# Fitting a helical minibinder to a HigA antidote protein

A tyrosine stands on a helix of the target, offering both an aromatic ring and a hydroxyl group. Around it lies a hydrophobic patch, bordered by glutamates and a long loop. The target is an addiction module antidote protein of the HigA family, from Bacteroidota, and the sequence may cover just one domain.

Target sequence: MANVFDKEGNEFRTPIAFHPGEFLLEEVEERGLKKTDFAKSIGMLPGNLSELFKGKRNINARIAVKLEIALGISAEYWLGLQSVYDLTIAREMEQV

Starting binder, 92 residues: SFMESLKRRRKRRARELREKFGNDPELLEAISELIDRMPDNENARILAVQALMILRKARRILSEGDPEDPEVREEVRALLREVRAILDAVAQ

Here is the predicted structure of the unmutated complex.
């Protein structure tokens, strides 16, 4: 789990949640990759990749490793993004 | 490198917002300076992506709405304050 601390040593928590799938979509587009070709390269059905881009499917360790191999961005980075999203959503749900 | 690519994308989006949203140029400049000083550790990298995606949202709001509408401009300004808060926290 990735943590950032402010200058007083308190854990900093972003108030805005973005699913890592949104960033994955940006990365695919920035590299000029076709979505269907990218799905094939990571062994994912195009429909499942579409769900990931929309934030309806989460990145687990298996997907994170496939993304590392395909994009050169570490699996730990992808899992960190997922953890930040999951914690942000969980904390918001505890607030009424 | 990947991290330099993220930095370039954040700078590009900040500049594009400055061109369309000149309401608080000092805030946009502060964001650009903090991006340059952001540490390159894994924690900072995760929050850097959050900042990038917030800048993307701000740009979308300006492109989809009336950029002269005070409510649209205030919504964008609030998002930019969140980016600054993130960058201040990780620049330490």
């Amino acid at each position: 789990m990735a943590n950032v601390f402010d200058k007083e040593g308190n854990e900093f928590r972003t108030p805005i949640a973005f699913h890592p799938g949104e960033f994955l979509l940006e990365e695919v587009e920035e590299r000029g990759l076709k979505k269907t070709d990218f799905a094939k390269s990571i062994g994912m059905l195009p429909g499942n990749l579409s769900e990931l881009f929309k934030g309806k499917r989460n990145i687990n360790a298996r997907i994170a490793v496939k993304l590392e191999i395909a994009l050169g961005i570490s699996a730990e980075y992808w899992l960190g993004l997922q953890s930040v999203y999951d914690l942000t959503i969980a904390r918001e749900m505890e607030q009424v | 490198s990947f991290m330099e690519s993220l930095k370039r994308r954040r700078k590009r989006r900040a500049r594009e917002l400055r061109e369309k949203f000149g309401n608080d140029p000092e805030l946009l400049e502060a964001i650009s300076e903090l991006i340059d000083r952001m540490p390159d550790n894994e924690n900072a990298r995760i929050l850097a992506v959050q900042a990038l995606m917030i800048l993307r949202k701000a740009r979308r709001i300006l492109s989809e709405g009336d950029p002269e509408d005070p409510e649209v401009r205030e919504e964008v300004r609030a998002l930019l304050r969140e980016v600054r808060a993130i960058l201040d926290a990780v620049a330490q």

Every structure and binding outcome here is computed, with nothing measured. Initially, binder helix 3 lies across the hydrophobic patch, including that tyrosine, target Y77. Helix 1 brings arginines to the glutamates, and helix 4 meets the loop. All changes are in the binder, and each candidate is made from, and compared with, the best design so far.

## R9A

Q: What happens when this helix 1 arginine shrinks to alanine?

A: The candidate ranks worse. Binder R9 forms salt bridges with target E26 and E27 and rests against E30. Alanine has neither the charge nor the reach, a likely reason, though the variant cannot be placed reliably.

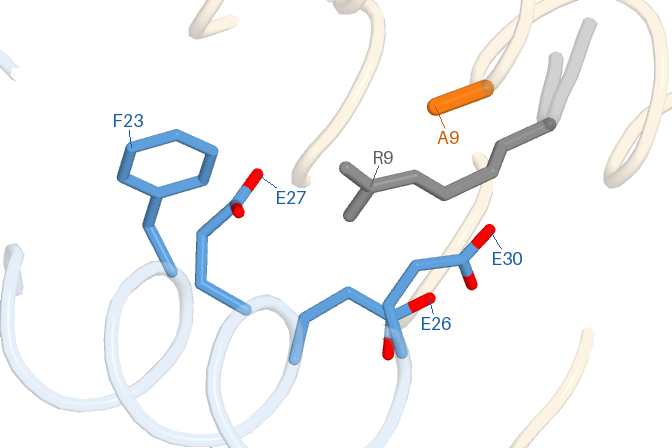
R9A near target F23, E26, E27 and E30, with the old side chain gray, the new one orange and target residues blue. Dashes in these pictures mark polar contacts in a single prediction; the text goes by what most predictions agree on, which may be fewer bonds.

## R9N

Q: Can polar asparagine stand in for the same arginine?

A: Predicted binding is weaker, and the binder's position is again uncertain. Asparagine can form hydrogen bonds but is short and neutral, so polarity alone seems insufficient for the target's glutamates.

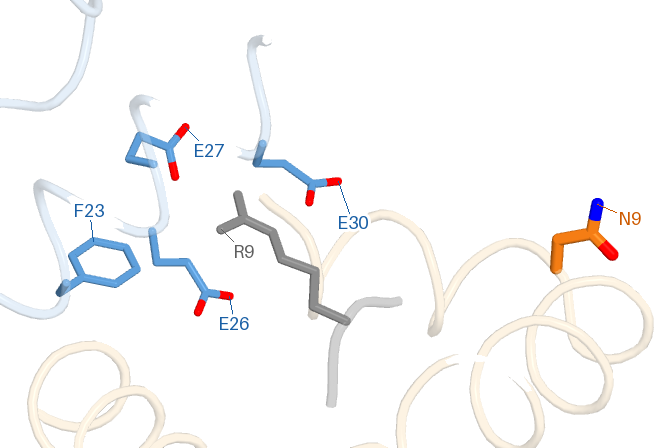
R9N, overlaid on the earlier pose, near target E26, E27 and E30.

## N43T+M53F

Q: How does helix 3 fare with a threonine and a phenylalanine?

A: It ranks about the same, and neither change is kept. Binder position 43 only grazes the target's N-terminal end either way. Binder F53 retains methionine's contacts with target F18, E22 and F23 and adds E26, suggesting that either hydrophobic side chain fits.

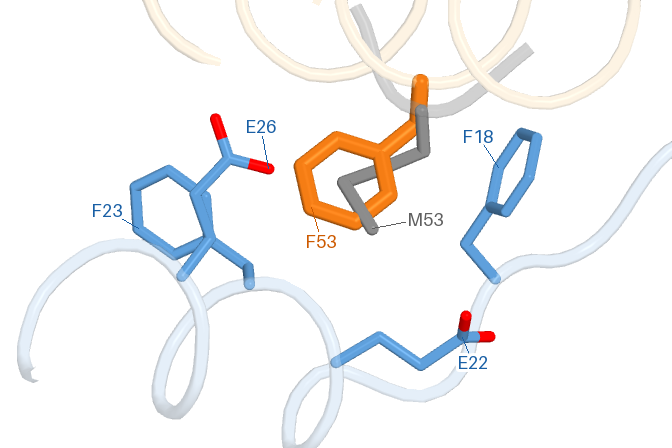
M53F among target F18, E22, F23 and E26.

## F2V

Q: What if valine replaces the phenylalanine early in helix 1?

A: The calculation disfavors it. Binder F2 lies against target F23, I73 and Y77. Valine is hydrophobic too, but probably too short to span that surface. No dependable model of the complex is available to check this.

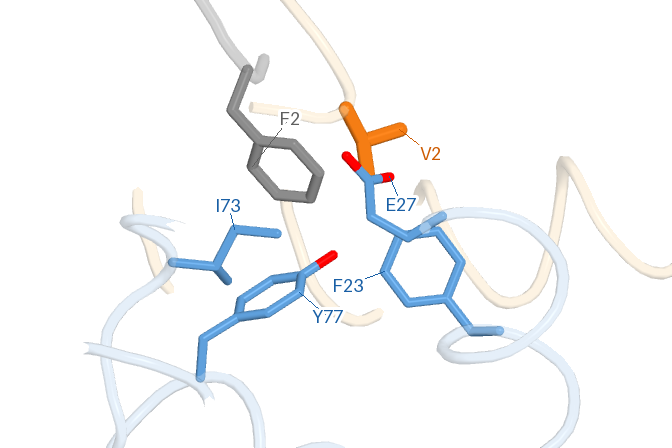
F2V, overlaid on the earlier pose, near target F23, I73 and Y77.

## R12S

Q: How does serine compare with arginine farther along helix 1?

A: It ranks lower, with no trustworthy placement on the target. Binder R12 pairs with target E30, and a small, neutral serine cannot supply that salt bridge, which plausibly accounts for the drop.

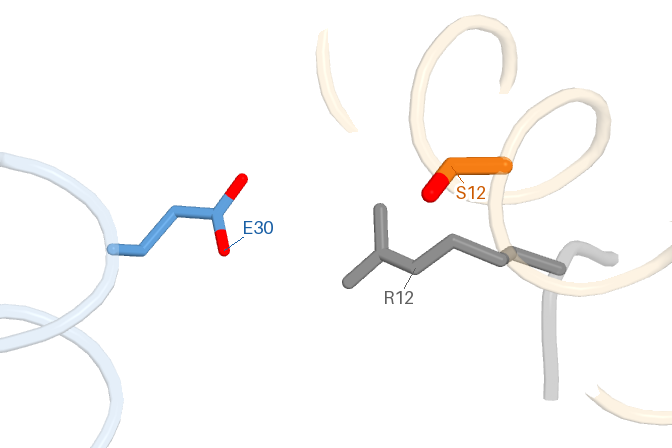
R12S, overlaid on the earlier pose, near target E30.

## F2Y+L52N

Q: What comes of adding a hydroxyl in helix 1 and an amide in helix 3?

A: Predicted binding is essentially unchanged, so the starting design stays. Binder Y2 keeps target I73 and Y77, trades F23 for E27 and hydrogen-bonds to Y77. Binder N52 gives up leucine's contact with target E26. Gains and losses may cancel.

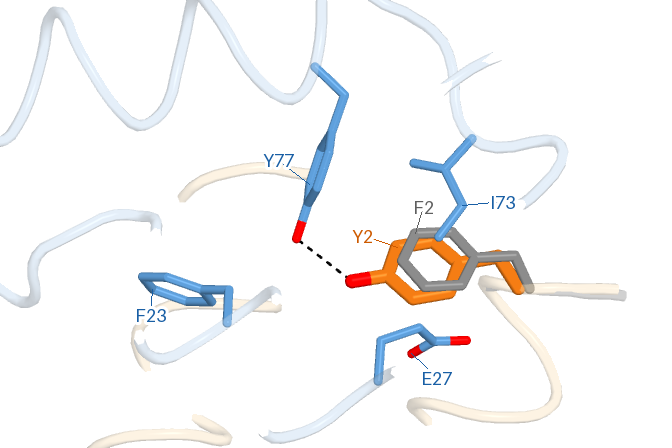
F2Y beside target F23, E27, I73 and Y77.

## R9Y+I54V

Q: What about an aromatic residue at position 9, with a smaller side chain in helix 3?

A: This is a poorer predicted binder, and its placement is unresolved. Tyrosine cannot reproduce the salt bridges of binder R9, while valine shortens a side chain that touched target I16 and F18. Lost charge fits the other position 9 results, but either change could contribute.

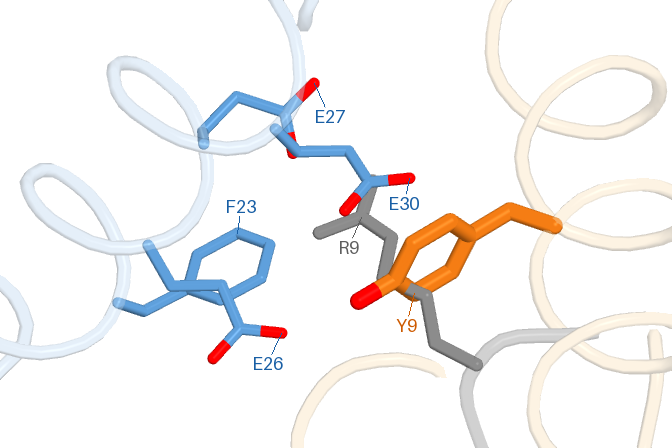
R9Y, overlaid on the earlier pose, near target E26, E27 and E30.

## L6Q+V49T

Q: What follows when hydrophobic residues in helices 1 and 3 turn polar?

A: The pair ranks worse. Binder L6 and V49 both touch target F23, and V49 also meets target Y77 and L81. Poorer hydrophobic cover is a possible cause, but the new contacts are unknown and the changes cannot be judged separately.

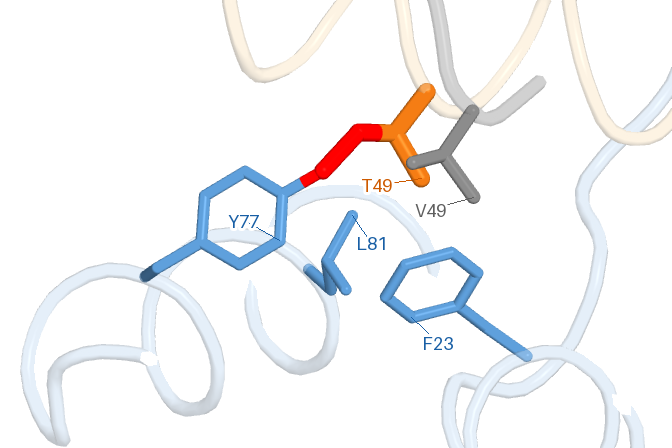
V49T near target F23, Y77 and L81.

## Q50H

Q: How does histidine compare with glutamine in the middle of helix 3?

A: It ranks far better and becomes the best design so far. Binder H50 keeps glutamine's contact with target T14 and reaches F23, so a flat ring may suit this partly aromatic surface. Elsewhere, binder R9 gains a salt bridge to target E30, and binder R45 moves its hydrogen bonding from target Y77 to S74. Binder F2 and L6 lose touch with target F23.

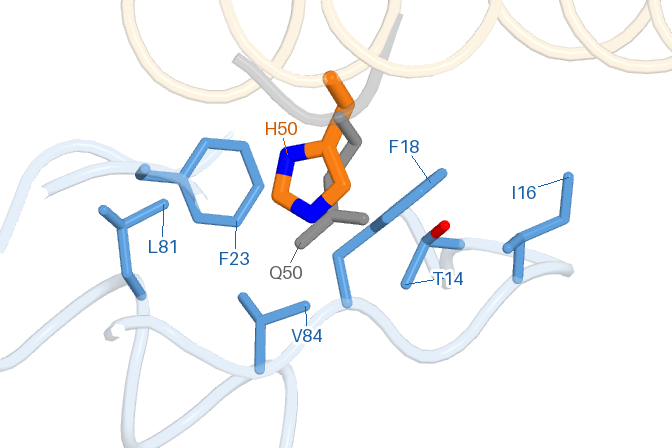
Q50H among target T14, F18, F23, L81 and V84.

## N43W

Q: What does a bulky tryptophan do near the start of helix 3?

A: Predicted binding is far weaker. Binder N43 only brushes target V4, whereas tryptophan settles against V4 and F12. However, binder H50 loses target F23, binder I46 loses target Y77, and the hydrogen bond to target S74 disappears. The large ring may unseat the rest of the helix.

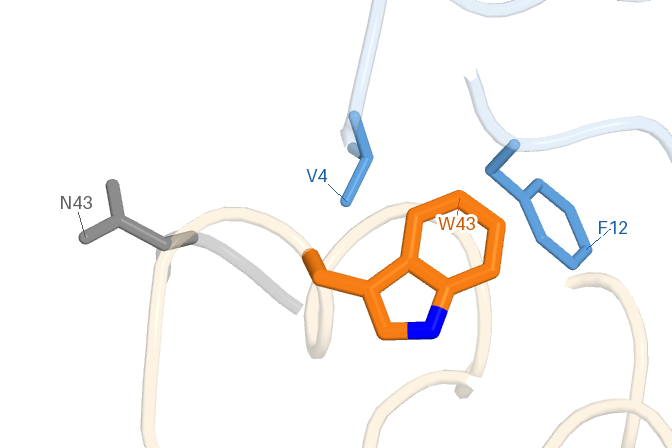
N43W near target V4 and F12, with the old binder overlaid on the new pose.

## E33R+V49T+A85R

Q: What happens with new arginines in helices 2 and 4, and threonine at position 49?

A: The candidate ranks higher, and all three changes carry forward. Where valine touched target F23 and Y77, binder T49 meets target F18, F23 and L81 and hydrogen-bonds to Y77. Binder R85, unlike alanine, reaches target F12 and bonds to the backbone of target R13. Binder position 33 makes no lasting contact either way.

The binder also shifts, giving up salt bridges from its R9 to target E26 and E30, and from its R12 to target E30. The new hydrogen bonds may outweigh those losses, though no single change can take the credit.

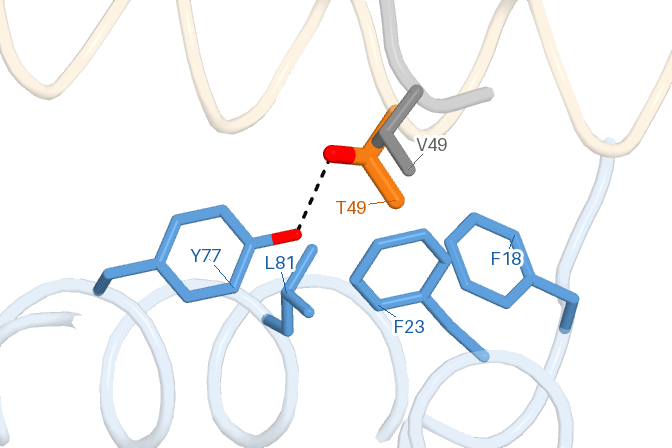
V49T among target F18, F23, Y77 and L81.

## R13N+R45K+R56Y

Q: How does the design respond when three arginines are replaced together?

A: It ranks far lower. Binder N13 loses the salt bridge to target E26. In helix 3, binder Y56 touches and hydrogen-bonds to target E26, where arginine made salt bridges with both E22 and E26. Binder K45 still leans on target Y77. Removing charge opposite the glutamates is the likeliest explanation, although it is not isolated.

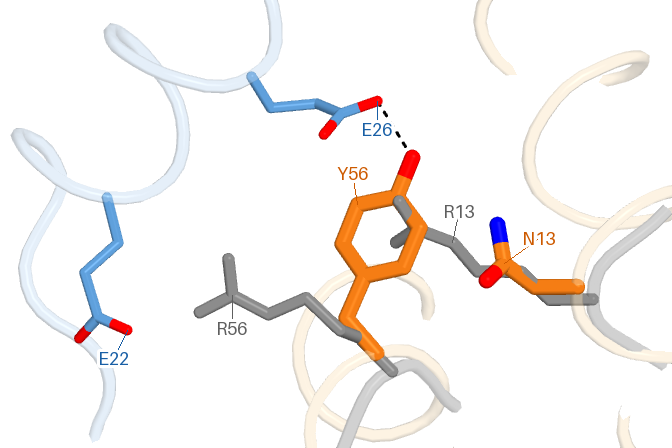
R56Y and R13N facing target E22 and E26.

## A30V+H50Y

Q: What results from a larger ring at position 50, plus valine in helix 2?

A: This is a better predicted binder, and it becomes the best design so far. Binder Y50 retains the contacts histidine now makes with target F18 and V84, and adds T14 and L81. Binder L79 also reaches target I16. Since binder position 30 stays out of steady contact, fuller packing by tyrosine is the probable cause, though valine could act indirectly.

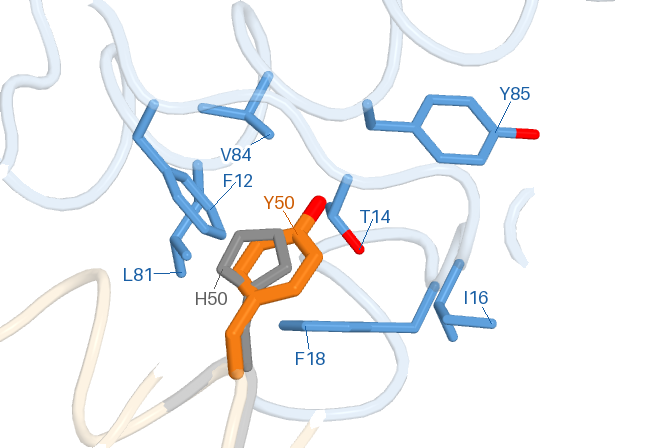
H50Y among target T14, F18, L81 and V84.

## L52Y

Q: Does a tyrosine two residues along helix 3 make a difference?

A: The ranking is about level, and leucine stays. Binder L52 only skims target F23 and E26, while tyrosine lies against E26 and hydrogen-bonds to it. Binder R13 and M53 lose their contacts with that glutamate, so the change may merely exchange its partners.

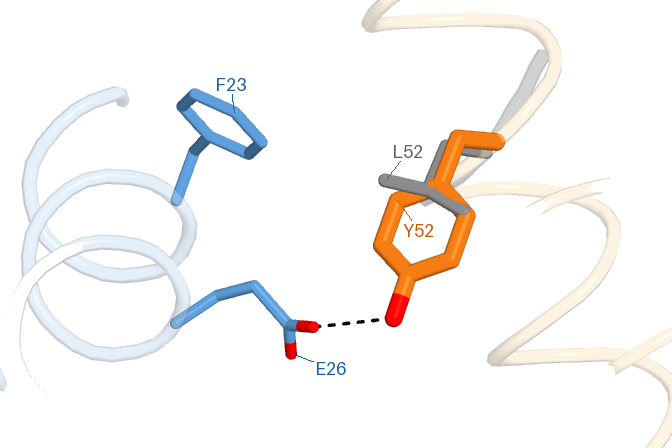
L52Y beside target F23 and E26.

## L47P+Y50K

Q: How does helix 3 take to proline and lysine?

A: The calculation strongly disfavors them. Binder P47 loses leucine's contacts with target V4 and F12. Binder K50 keeps target F18 but lets go of T14, L81 and V84. Proline tends to disrupt helices, and lysine brings charge to a largely hydrophobic surface, so both may do harm.

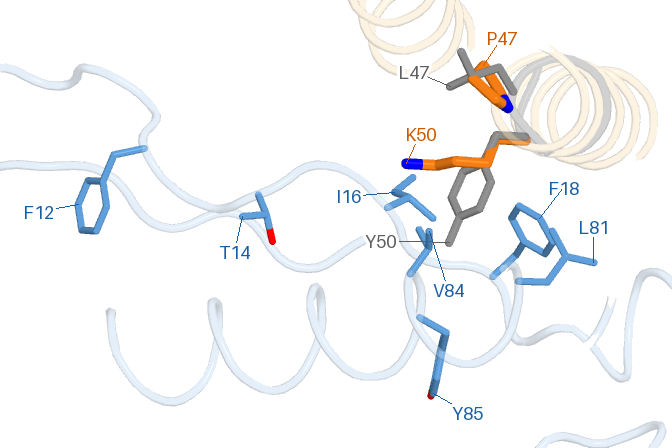
Y50K and L47P near target F12, T14, F18, L81 and V84.

## T49M

Q: What if the threonine in helix 3 becomes a longer, nonpolar methionine?

A: The candidate ranks far worse. Binder M49 still touches target F23 and Y77 and reaches E26, but loses F18, L81 and the hydrogen bond to Y77. This lone change suggests that threonine's compact size, its hydroxyl or both matter here.

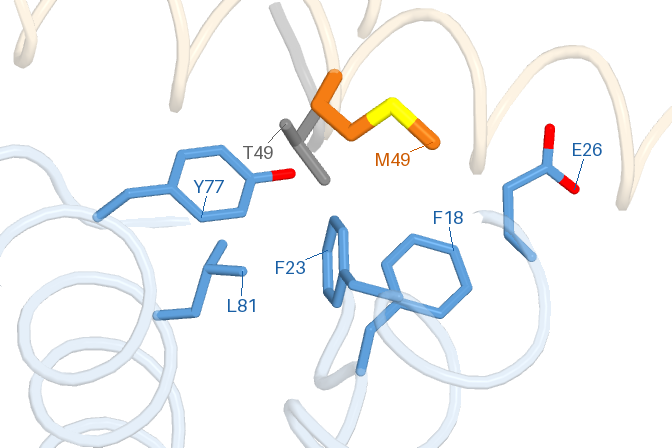
T49M among target F18, F23, E26, Y77 and L81.

## R56Q+L79D+D88L

Q: What is the effect of rearranging charges on helices 3 and 4?

A: Predicted binding is weaker. Binder Q56 has only a glancing contact with target E26, in place of salt bridges to E22 and E26. Binder D79 scarcely reaches target I16, which leucine rested on. Either loss could matter. Binder position 88 keeps its hydrogen bond to target K7, made through the binder's backbone.

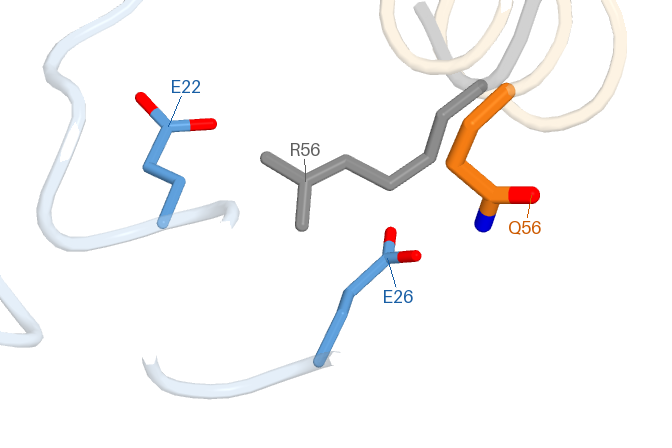
R56Q facing target E22 and E26.

## T49I+D88F

Q: How do isoleucine in helix 3 and phenylalanine in helix 4 fare?

A: They make a far poorer predicted binder. Binder I49 keeps target F23 and L81 but loses F18 and Y77, including the hydrogen bond. Binder F88 rests against target K7 without the former backbone bond. The result agrees with T49M, although both changes may share the blame.

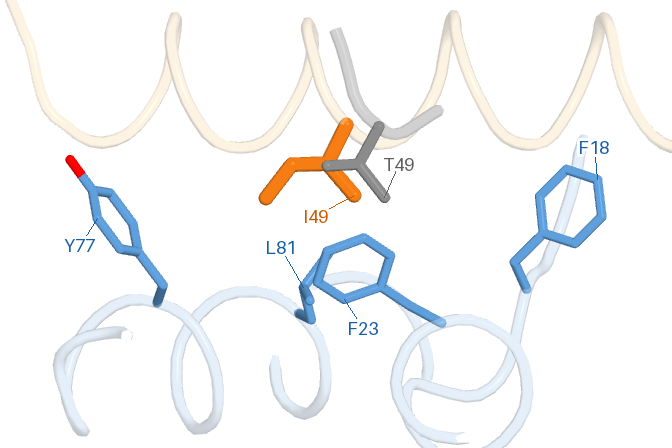
T49I among target F18, F23, Y77 and L81.

## R45M+T49V

Q: What happens when position 49 returns to valine, with methionine a helical turn away?

A: The pair ranks far lower. Binder M45 touches target Y77, as arginine did. Binder V49 keeps target F23 and Y77 but loses F18, L81 and the hydrogen bond. Valine is close to threonine in shape, which points to the hydroxyl, though removing the arginine may also count.

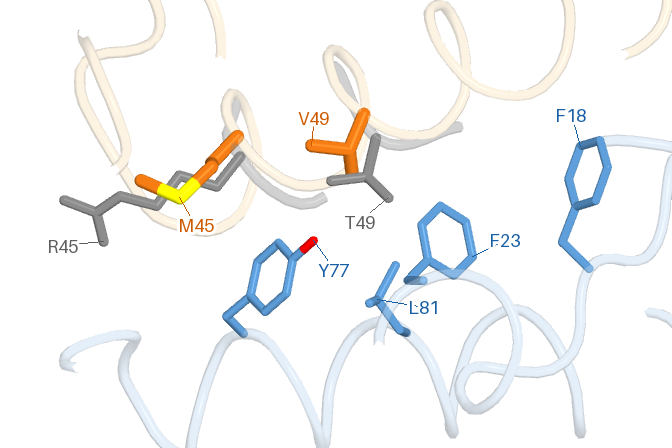
T49V and R45M near target F18, F23, Y77 and L81.

## The overall best design

The best design carries A30V+E33R+V49T+Q50Y+A85R. It ranks far better than the start, and its interface is predicted with confidence.

Final sequence: SFMESLKRRRKRRARELREKFGNDPELLEVISRLIDRMPDNENARILATYALMILRKARRILSEGDPEDPEVREEVRALLREVRRILDAVAQ

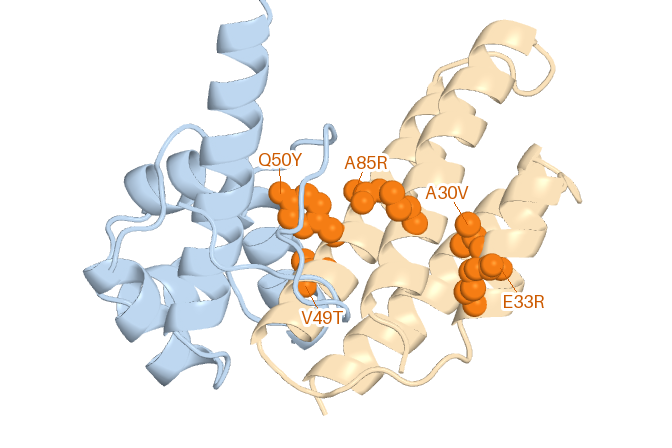
The final complex, with the target pale blue, the binder pale orange and side chains that differ from the start as orange spheres.

## What this target wants from a binder

The predictions favor an interface centered on binder helix 3. Position 49 does best with a compact threonine that fits against target F18, F23 and L81 while hydrogen-bonding to Y77. Position 50 favors an aromatic ring, with tyrosine spanning target T14, F18, L81 and V84. Hydrophobic binder residues I46, L47 and M53 surround this center, joined from helix 1 by L6 and a large ring at position 2.

Opposite target E22, E26, E27 and E30, the calculation favors long, positive side chains, here arginines at binder positions 9, 12, 13 and 56. Along the target's loop, binder L79 and I86 supply hydrophobic contact, and binder R85 bonds to the backbone.

The predictions argue against neutralizing the arginines that face the glutamates, shrinking binder position 2, placing tryptophan at 43, or trading the threonine at 49 for a nonpolar residue. Proline at 47 together with lysine at 50 is also disfavored. An added contact appears to help only when it outweighs what the rest of the interface gives up.